Reading a minibinder interface on an EssD-like domain

The surface we are looking at combines an exposed β-strand, a short helix and several surrounding loops. It belongs to an Actinomyces protein containing a type VII secretion system EssD-like domain, and our 64-residue binder covers part of it.

Here is the target: MEVDGHMEPLDKANGEKGVRSAHTQRKVKALGDDLPGEHNGGHGAGTQFHGPPEKINVVAMLKEVNQNFPDSGFKSYHALETDIAKNPGNYQNFAVDFNYRDPAGPELTNTERVPTDFKATWTDAEGIPRREKFVNHPEKGHP

And the starting binder: EIHYVNVLVFVEGPRPLNSPREIERVIERRRKARIWFKDGHLYLRVKLPNGDVYTFVERRVPIQ

The predicted pose of the binder on its target:
């Protein structure tokens, strides 16, 4: 039985594989071209957890948030996903909230379509609420 | 060898959206978004600049 709110790993023993769209990732990555830093087309739910390749699940993420760069000073979302894969019972009711810049006008700019931050929330194996915030811009001060 | 197709389904919002293109355009305009899992499915809730809120579920289905 699947646990509600739980990120289920791929069943690799039965041939399940993650699916990615390089086209979608390139288009989403480009939204960050006018911002400082290098962005990736990151996944809200990693493909190792059945995360879909579609835009529903792809957001522009700083490279340091999307990958493991231990000396970067950024908290890595990839590192959190790695721990989820190792300890899935510690991550119940997992959710991610993305926040964006306030629009300057009626049409969103590319920069306004890049999250400023996002927040993972879950309940651990002991029933305690937990959260992690990921700052997704190179400079502090927002929020 | 198993291949999957993701099917987007409208759950809730100010008006139904049944076209994949319409759904994608709404998602691209998200101002706030929440992703969560329920019953083995990925849910997305988005808030648009005009304050409209839409909820979708994505189902992964095997093909052939």
């Amino acid at each position: 039985m699947e646990v509600d709110g739980h990120m289920e790993p791929l069943d690799k023993a039965n041939g399940e594989k993650g699916v990615r769209s390089a086209h979608t990732q390139r288009k989403v990555k480009a939204l960050g071209d006018d911002l400082p830093g290098e962005h990736n087309g990151g996944h809200g739910a990693g493909t190792q957890f059945h995360g879909p390749p579609e835009k529903i699940n792809v957001v522009a993420m700083l490279k340091e948030v999307n990958q493991n760069f231990p000396d970067s000073g950024f908290k890595s979302y990839h590192a959190l996903e790695t721990d989820i894969a190792k300890n899935p019972g510690n991550y119940q009711n997992f959710a991610v909230d993305f926040n964006y810049r306030d629009p300057a006008g009626p049409e969103l700019t590319n920069t306004e379509r890049v999250p400023t931050d996002f927040k993972a929330t879950w309940t651990d194996a002991e029933g305690i609420p937990r959260r992690e915030k990921f700052v997704n811009h190179p400079e502090k001060g927002h929020p | 060898e198993i291949h999957y197709v993701n099917v987007l389904v409208f759950v809730e919002g100010p008006r139904p959206l049944n076209s994949p293109r319409e759904i994608e355009r709404v998602i691209e305009r998200r101002r706030k978004a929440r992703i969560w899992f329920k019953d083995g499915h990925l849910y997305l809730r988005v808030k648009l600049p005009n304050g409209d809120v839409y909820t979708f579920v994505e189902r992964r289905v095997p093909i052939q």

All the structures and binding outcomes here are computed, with no affinity measurements behind them.

The binder's second strand pairs with the target strand running from A95 to Y100, while its first helix lies by target K55 and I56. Residues belong to the binder unless I assign them to the target. Each variant is built on the best design so far, the incumbent, and compared with it.

1. We begin with R31L+E58K. R31 forms a backbone hydrogen bond with target Y100 and leans on target P103, while E58 rests against target P52. In complex with the target, this variant is predicted to be affinity-neutral, so we keep the starting design. Leucine preserves the backbone bond but loses P103, and lysine adds a salt bridge to target E54. The loss and gain may cancel.

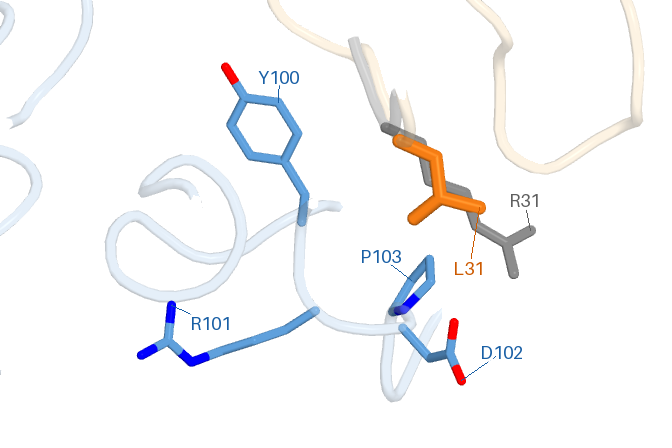
R31L beside target Y100 and P103, with the old side chain gray, the new one orange and target residues blue. Dashes in these pictures mark polar contacts in a single prediction; a bond that most other predictions lack is treated as absent in the text.

2. Next is R34N+I35T, in the pairing strand. R34 makes a salt bridge with target D97; I35 bonds to the backbone of target V96 and touches target F98. In the model, the pair appears to compromise binding severely, and is dropped. No reliable bound arrangement emerges. Removing a charge pair and a hydrophobic side chain together may undermine the strand, but we cannot apportion the blame.

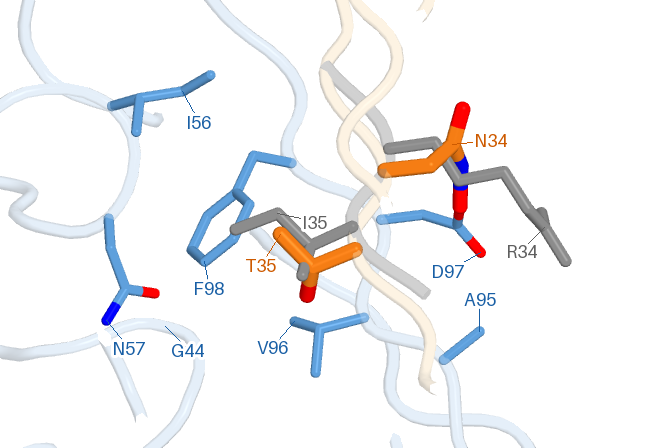
R34N+I35T near target V96, D97 and F98.

3. R29Y changes a helix residue lying against target L108. If it is made, predicted binding is likely to be comparable, and the incumbent stands. Tyrosine meets the same leucine, which suggests that a ring serves here as well as arginine's hydrocarbon stem.

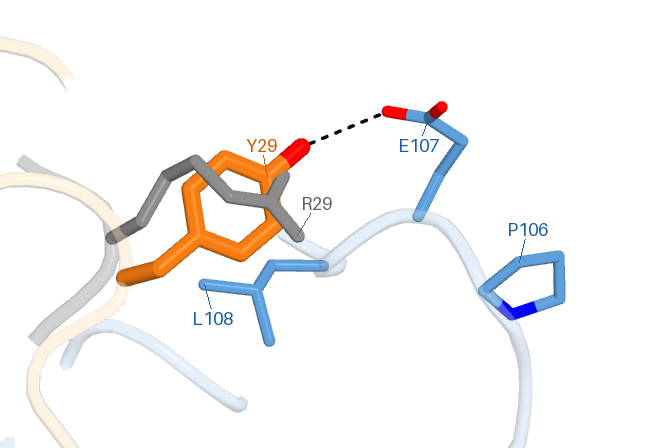
R29Y near target P106 and L108.

4. E24K reverses the charge of a helix residue that forms a salt bridge with target K55. One would expect this variant to bind about as tightly as the incumbent, which stays. The lysine finds no lasting partner, so the original bridge probably contributes little, as is common for exposed charge pairs.

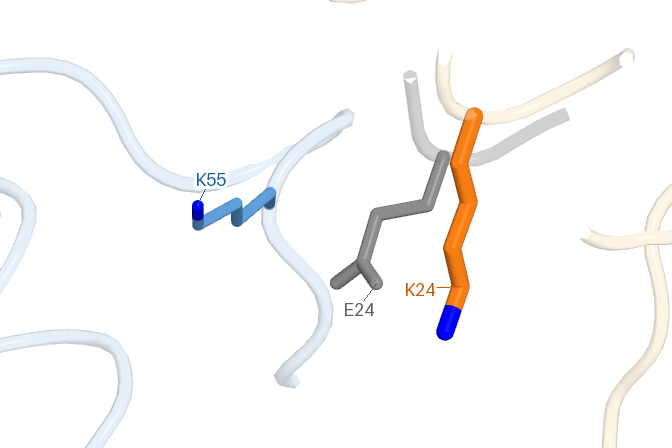
E24K opposite target K55.

5. R30F alters the loop before the pairing strand, where R30 hydrogen-bonds to the backbone of target V58 and both bonds to and rests against target Y100. The computed change is affinity-reducing, and we discard it. Phenylalanine still touches Y100, but its ring cannot make those hydrogen bonds. This site seems to want a polar tip.

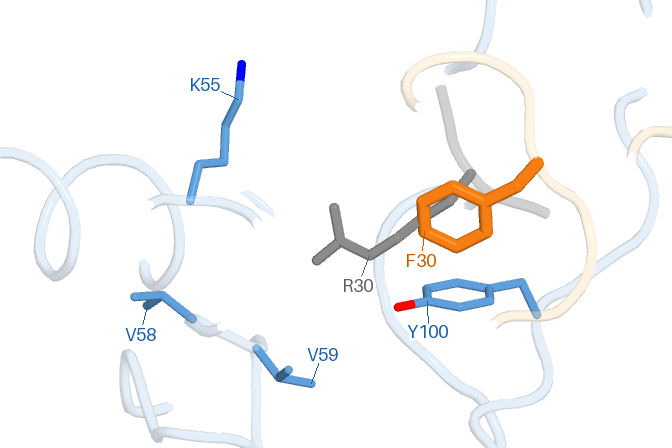
R30F among target K55, V58 and Y100.

6. Now take A33P+L42M. A33 touches target F98 and pairs with its backbone; L42 contacts target P52 and I56. The combination appears to weaken modelled binding and is set aside. Proline keeps a backbone bond to F98, but R31 loses its bond to target Y100, and methionine gives up I56. Proline, rigid and lacking an amide hydrogen, may distort the strand, though neither mutation is tested alone.

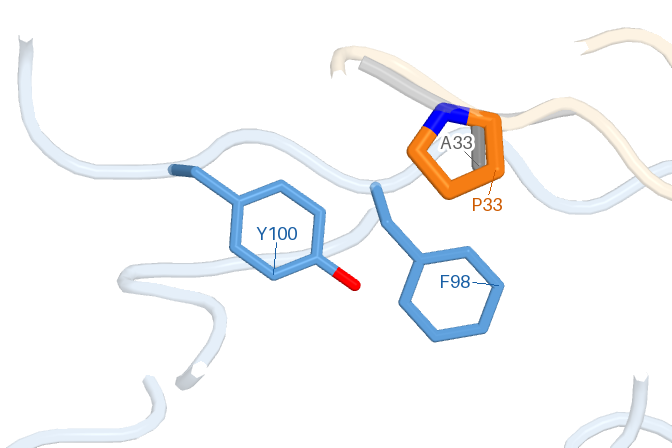
A33P beside target F98 and Y100.

7. R31A trims the arginine that meets target Y100 and P103. With it, binding is predicted to be poorer, so arginine stays. Alanine only grazes Y100, and the backbone bond disappears. Since leucine kept that bond, a longer side chain may help hold this end of the strand in place.

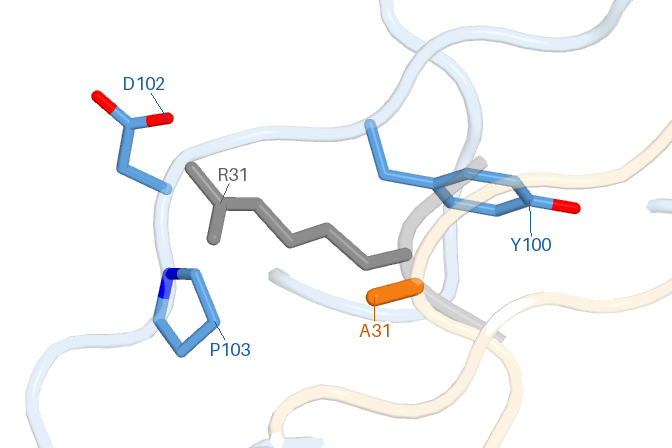
R31A near target Y100 and P103.

8. R31S+W36F changes the same arginine, along with a tryptophan resting on target A95. We would expect this variant to bind far more weakly than the incumbent, and it goes no further. Phenylalanine still reaches A95, whereas serine, like alanine, hardly meets target Y100. That makes the short residue at 31 the likelier cause, although W36F may contribute.

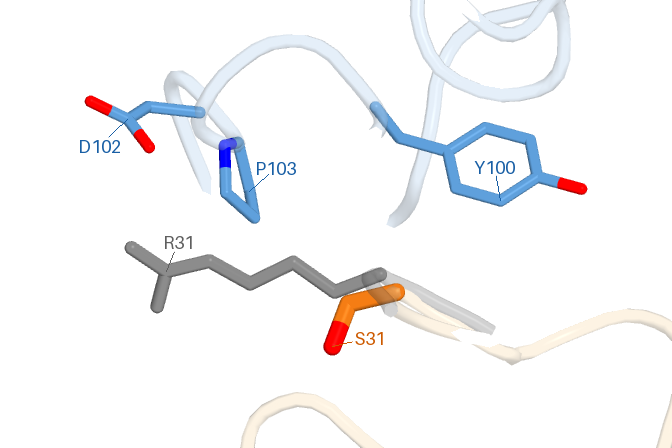
R31S near target Y100 and P103.

9. In R29F+I35H+L44V, the outgoing residues touch target L108, F98 and I56, respectively, and I35 also pairs with target V96. The predicted effect on affinity is neutral, leaving the incumbent in place. Each replacement keeps those contacts, so these positions apparently allow some variety, even a polar ring at 35.

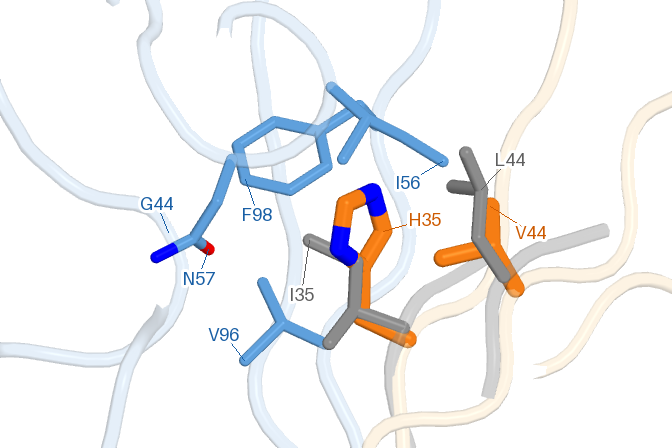
I35H+L44V near target I56, V96 and F98.

10. P20Q+K32E involves a helix proline with no persistent target contact and a strand lysine that merely brushes target F98, N99 and Y100. In the calculation, the pair appears to boost binding, and it becomes the incumbent. Neither new residue gains a contact, and E24 loses its salt bridge to target K55, so the interface does not explain the result. Replacing proline might steady the helix, but that is conjecture.

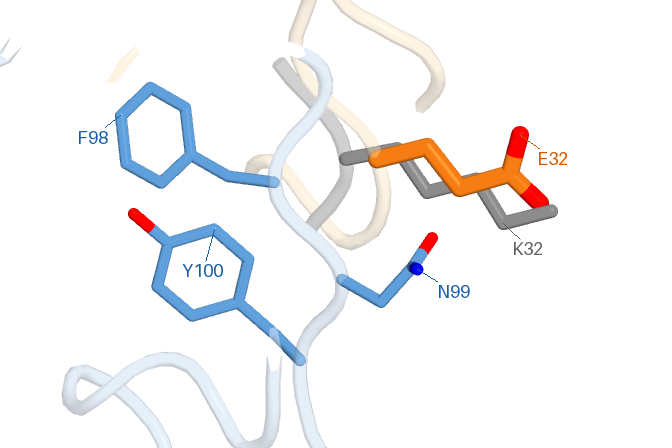
K32E alongside target F98, N99 and Y100.

11. A33L enlarges the alanine that sits against target F98 and pairs with its backbone. If we make it, modelled binding is likely to be better, and we carry it forward. Leucine keeps both interactions, while I27 gains contact with target K55 and R30 bonds to the backbone of target I56 and V58. Although a few contacts lapse elsewhere, the larger hydrophobic side chain plausibly fills space beside F98 and settles its neighbours.

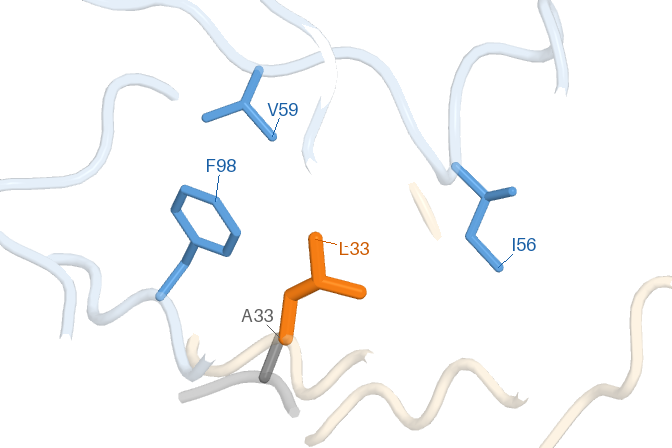
A33L among target I56, V59 and F98.

12. F37E puts an acid in place of the ring lying across target G5, H6 and M7. One would expect weaker binding than the incumbent's, so we leave it behind. Glutamate touches only target F49, and R30 loses its bonds to the target backbone. A small charged group is probably a poor cover for this largely uncharged patch.

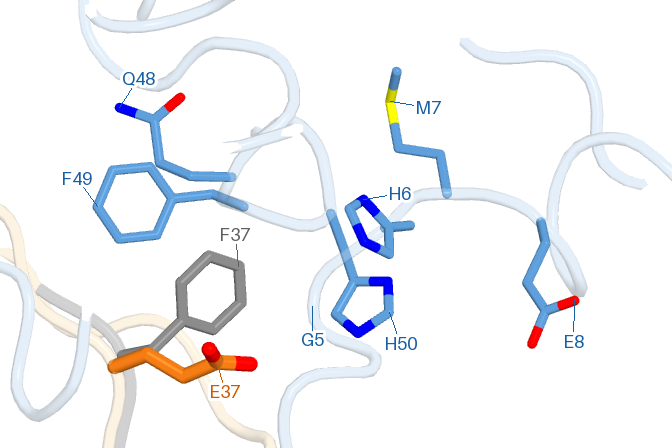
F37E near target G5, H6, M7 and F49.

13. W36A removes the large ring that rests on target A95. The model makes this an affinity-neutral change, and the incumbent keeps its tryptophan. Alanine scarcely reaches the target, but F37 gains contact with target A45 and a backbone bond to target F94. Either the ring at 36 matters little or its neighbour compensates.

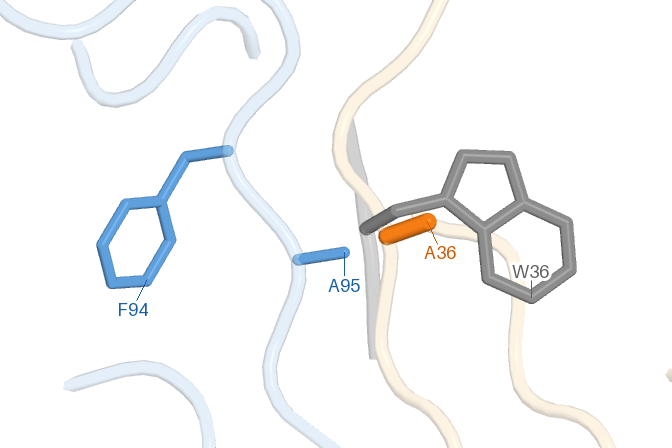
W36A beside target F94 and A95.

14. I2T+R31K pairs a loop residue that has no regular target contact with another change at 31. In this incumbent, R31 pairs with target Y100, touches target Y100, P103 and L108, and hydrogen-bonds to the backbone of target R101 and E112. The variant appears to compromise predicted binding and is not kept. Lysine retains the Y100 backbone bond but trades the rest for a salt bridge with target D102. Arginine's branched tip probably offers more than charge, though I2T is not ruled out.

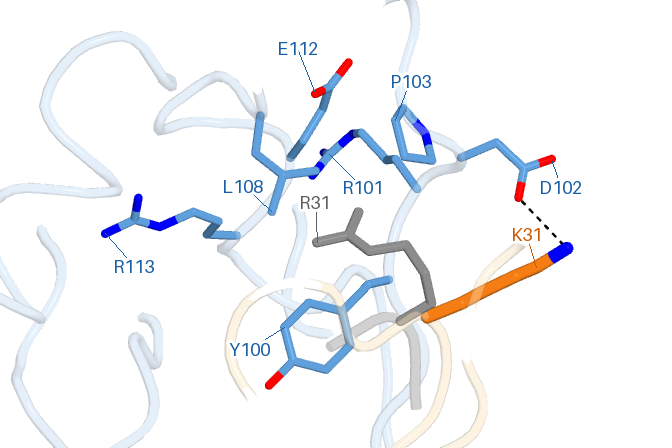
R31K among target Y100, R101, D102 and E112.

15. Consider E32K+I35V+F37W. E32 skims the target strand, I35 contacts target G44 and V96, and F37 covers target G5, H6 and M7. With these mutations, computed binding is likely to be better, and we have a new incumbent. The restored lysine hydrogen-bonds to target N99, and valine meets target G44 and A45 while staying paired with V96. Tryptophan extends its predecessor's coverage to target A45 and F49 and bonds to the backbone of target F94. The broader ring is an appealing explanation, but the credit belongs to the set.

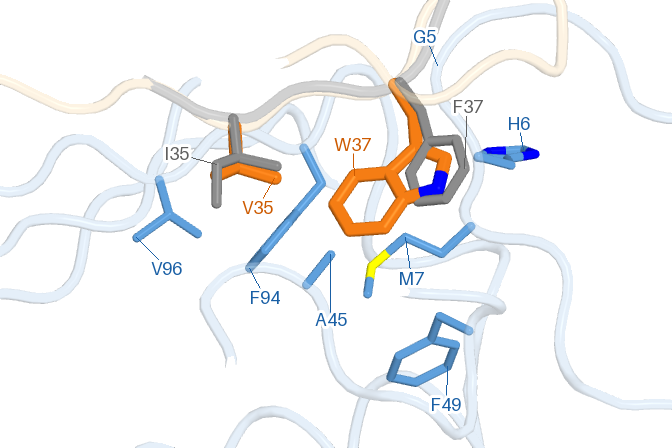
I35V+F37W near target M7, A45, F49 and V96.

16. N6D+L8F+W37E changes an asparagine grazing target H50, a leucine against target E54, and the tryptophan spanning that broad patch. We would expect much weaker binding than the incumbent's, and the variant is discarded. The binder shifts position: aspartate finds no stable contact, phenylalanine meets target I56, and glutamate keeps only target F49. This echoes F37E and points to the missing ring, although the other mutations may deepen the loss.

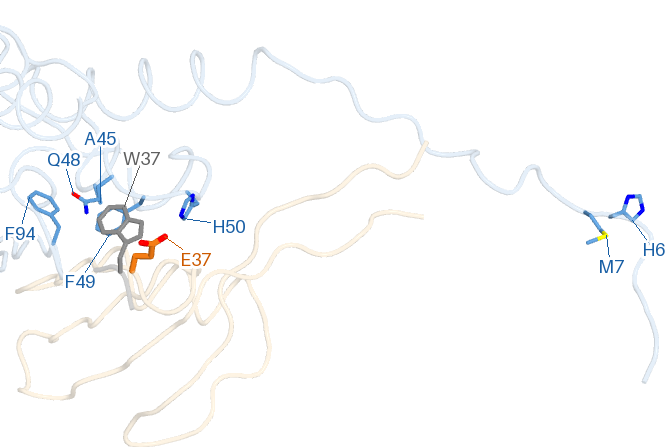
W37E near target H6, M7, A45 and F49.

17. In R30Q+L44M+E58W, the outgoing R30 bonds to target Y100 and the backbone of target I56 and V58; L44 touches target I56 and N57, and E58 touches target P52. The predicted change is affinity-neutral, so the incumbent holds. Glutamine loses the backbone bonds but, unlike phenylalanine, keeps the hydrogen bond to Y100. Methionine adds P52 and tryptophan adds I56, perhaps making up the difference.

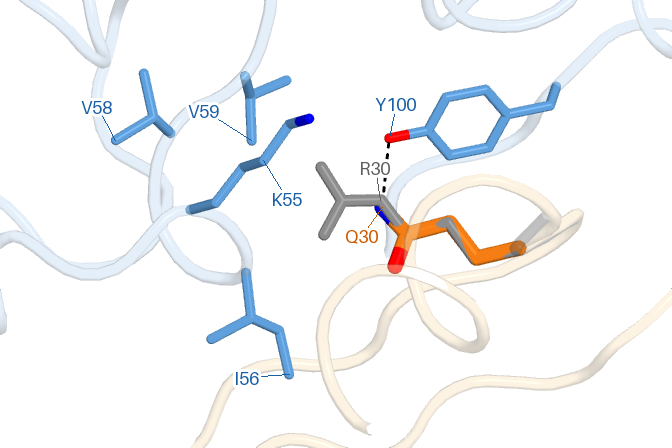
R30Q among target I56, V58 and Y100.

The best design overall is variant 15. It carries P20Q+A33L+I35V+F37W, with position 32 back at lysine. It is predicted to bind far better than the start, and its interface is modelled with confidence.

Its sequence is: EIHYVNVLVFVEGPRPLNSQREIERVIERRRKLRVWWKDGHLYLRVKLPNGDVYTFVERRVPIQ

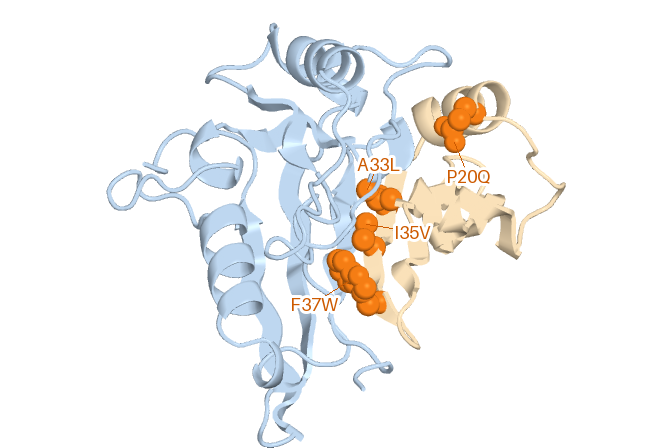
The final complex, with the target pale blue, the binder pale orange and side chains that differ from the start as orange spheres.

So what does this target want? The predictions favor an unbroken pairing between binder positions 31 to 37 and the target stretch from Y100 back to F94. At one end, they favor arginine at 31, reaching for the target backbone, and a hydrogen-bonding side chain at 30 for target Y100. In the middle, they favor leucine at 33 against target F98, with R34 retained opposite target D97 and valine suiting 35. At the other end, they favor a large aromatic at 37 over target G5 to M7, A45 and F49.

Positions 24, 29 and 36 look forgiving. The choices to avoid, on these predictions, are a short side chain at 31, phenylalanine at 30 and an acid at 37. Lysine at 31, proline at 33 and the R34N+I35T pair also deserve caution, though each is seen only in a combination of mutations.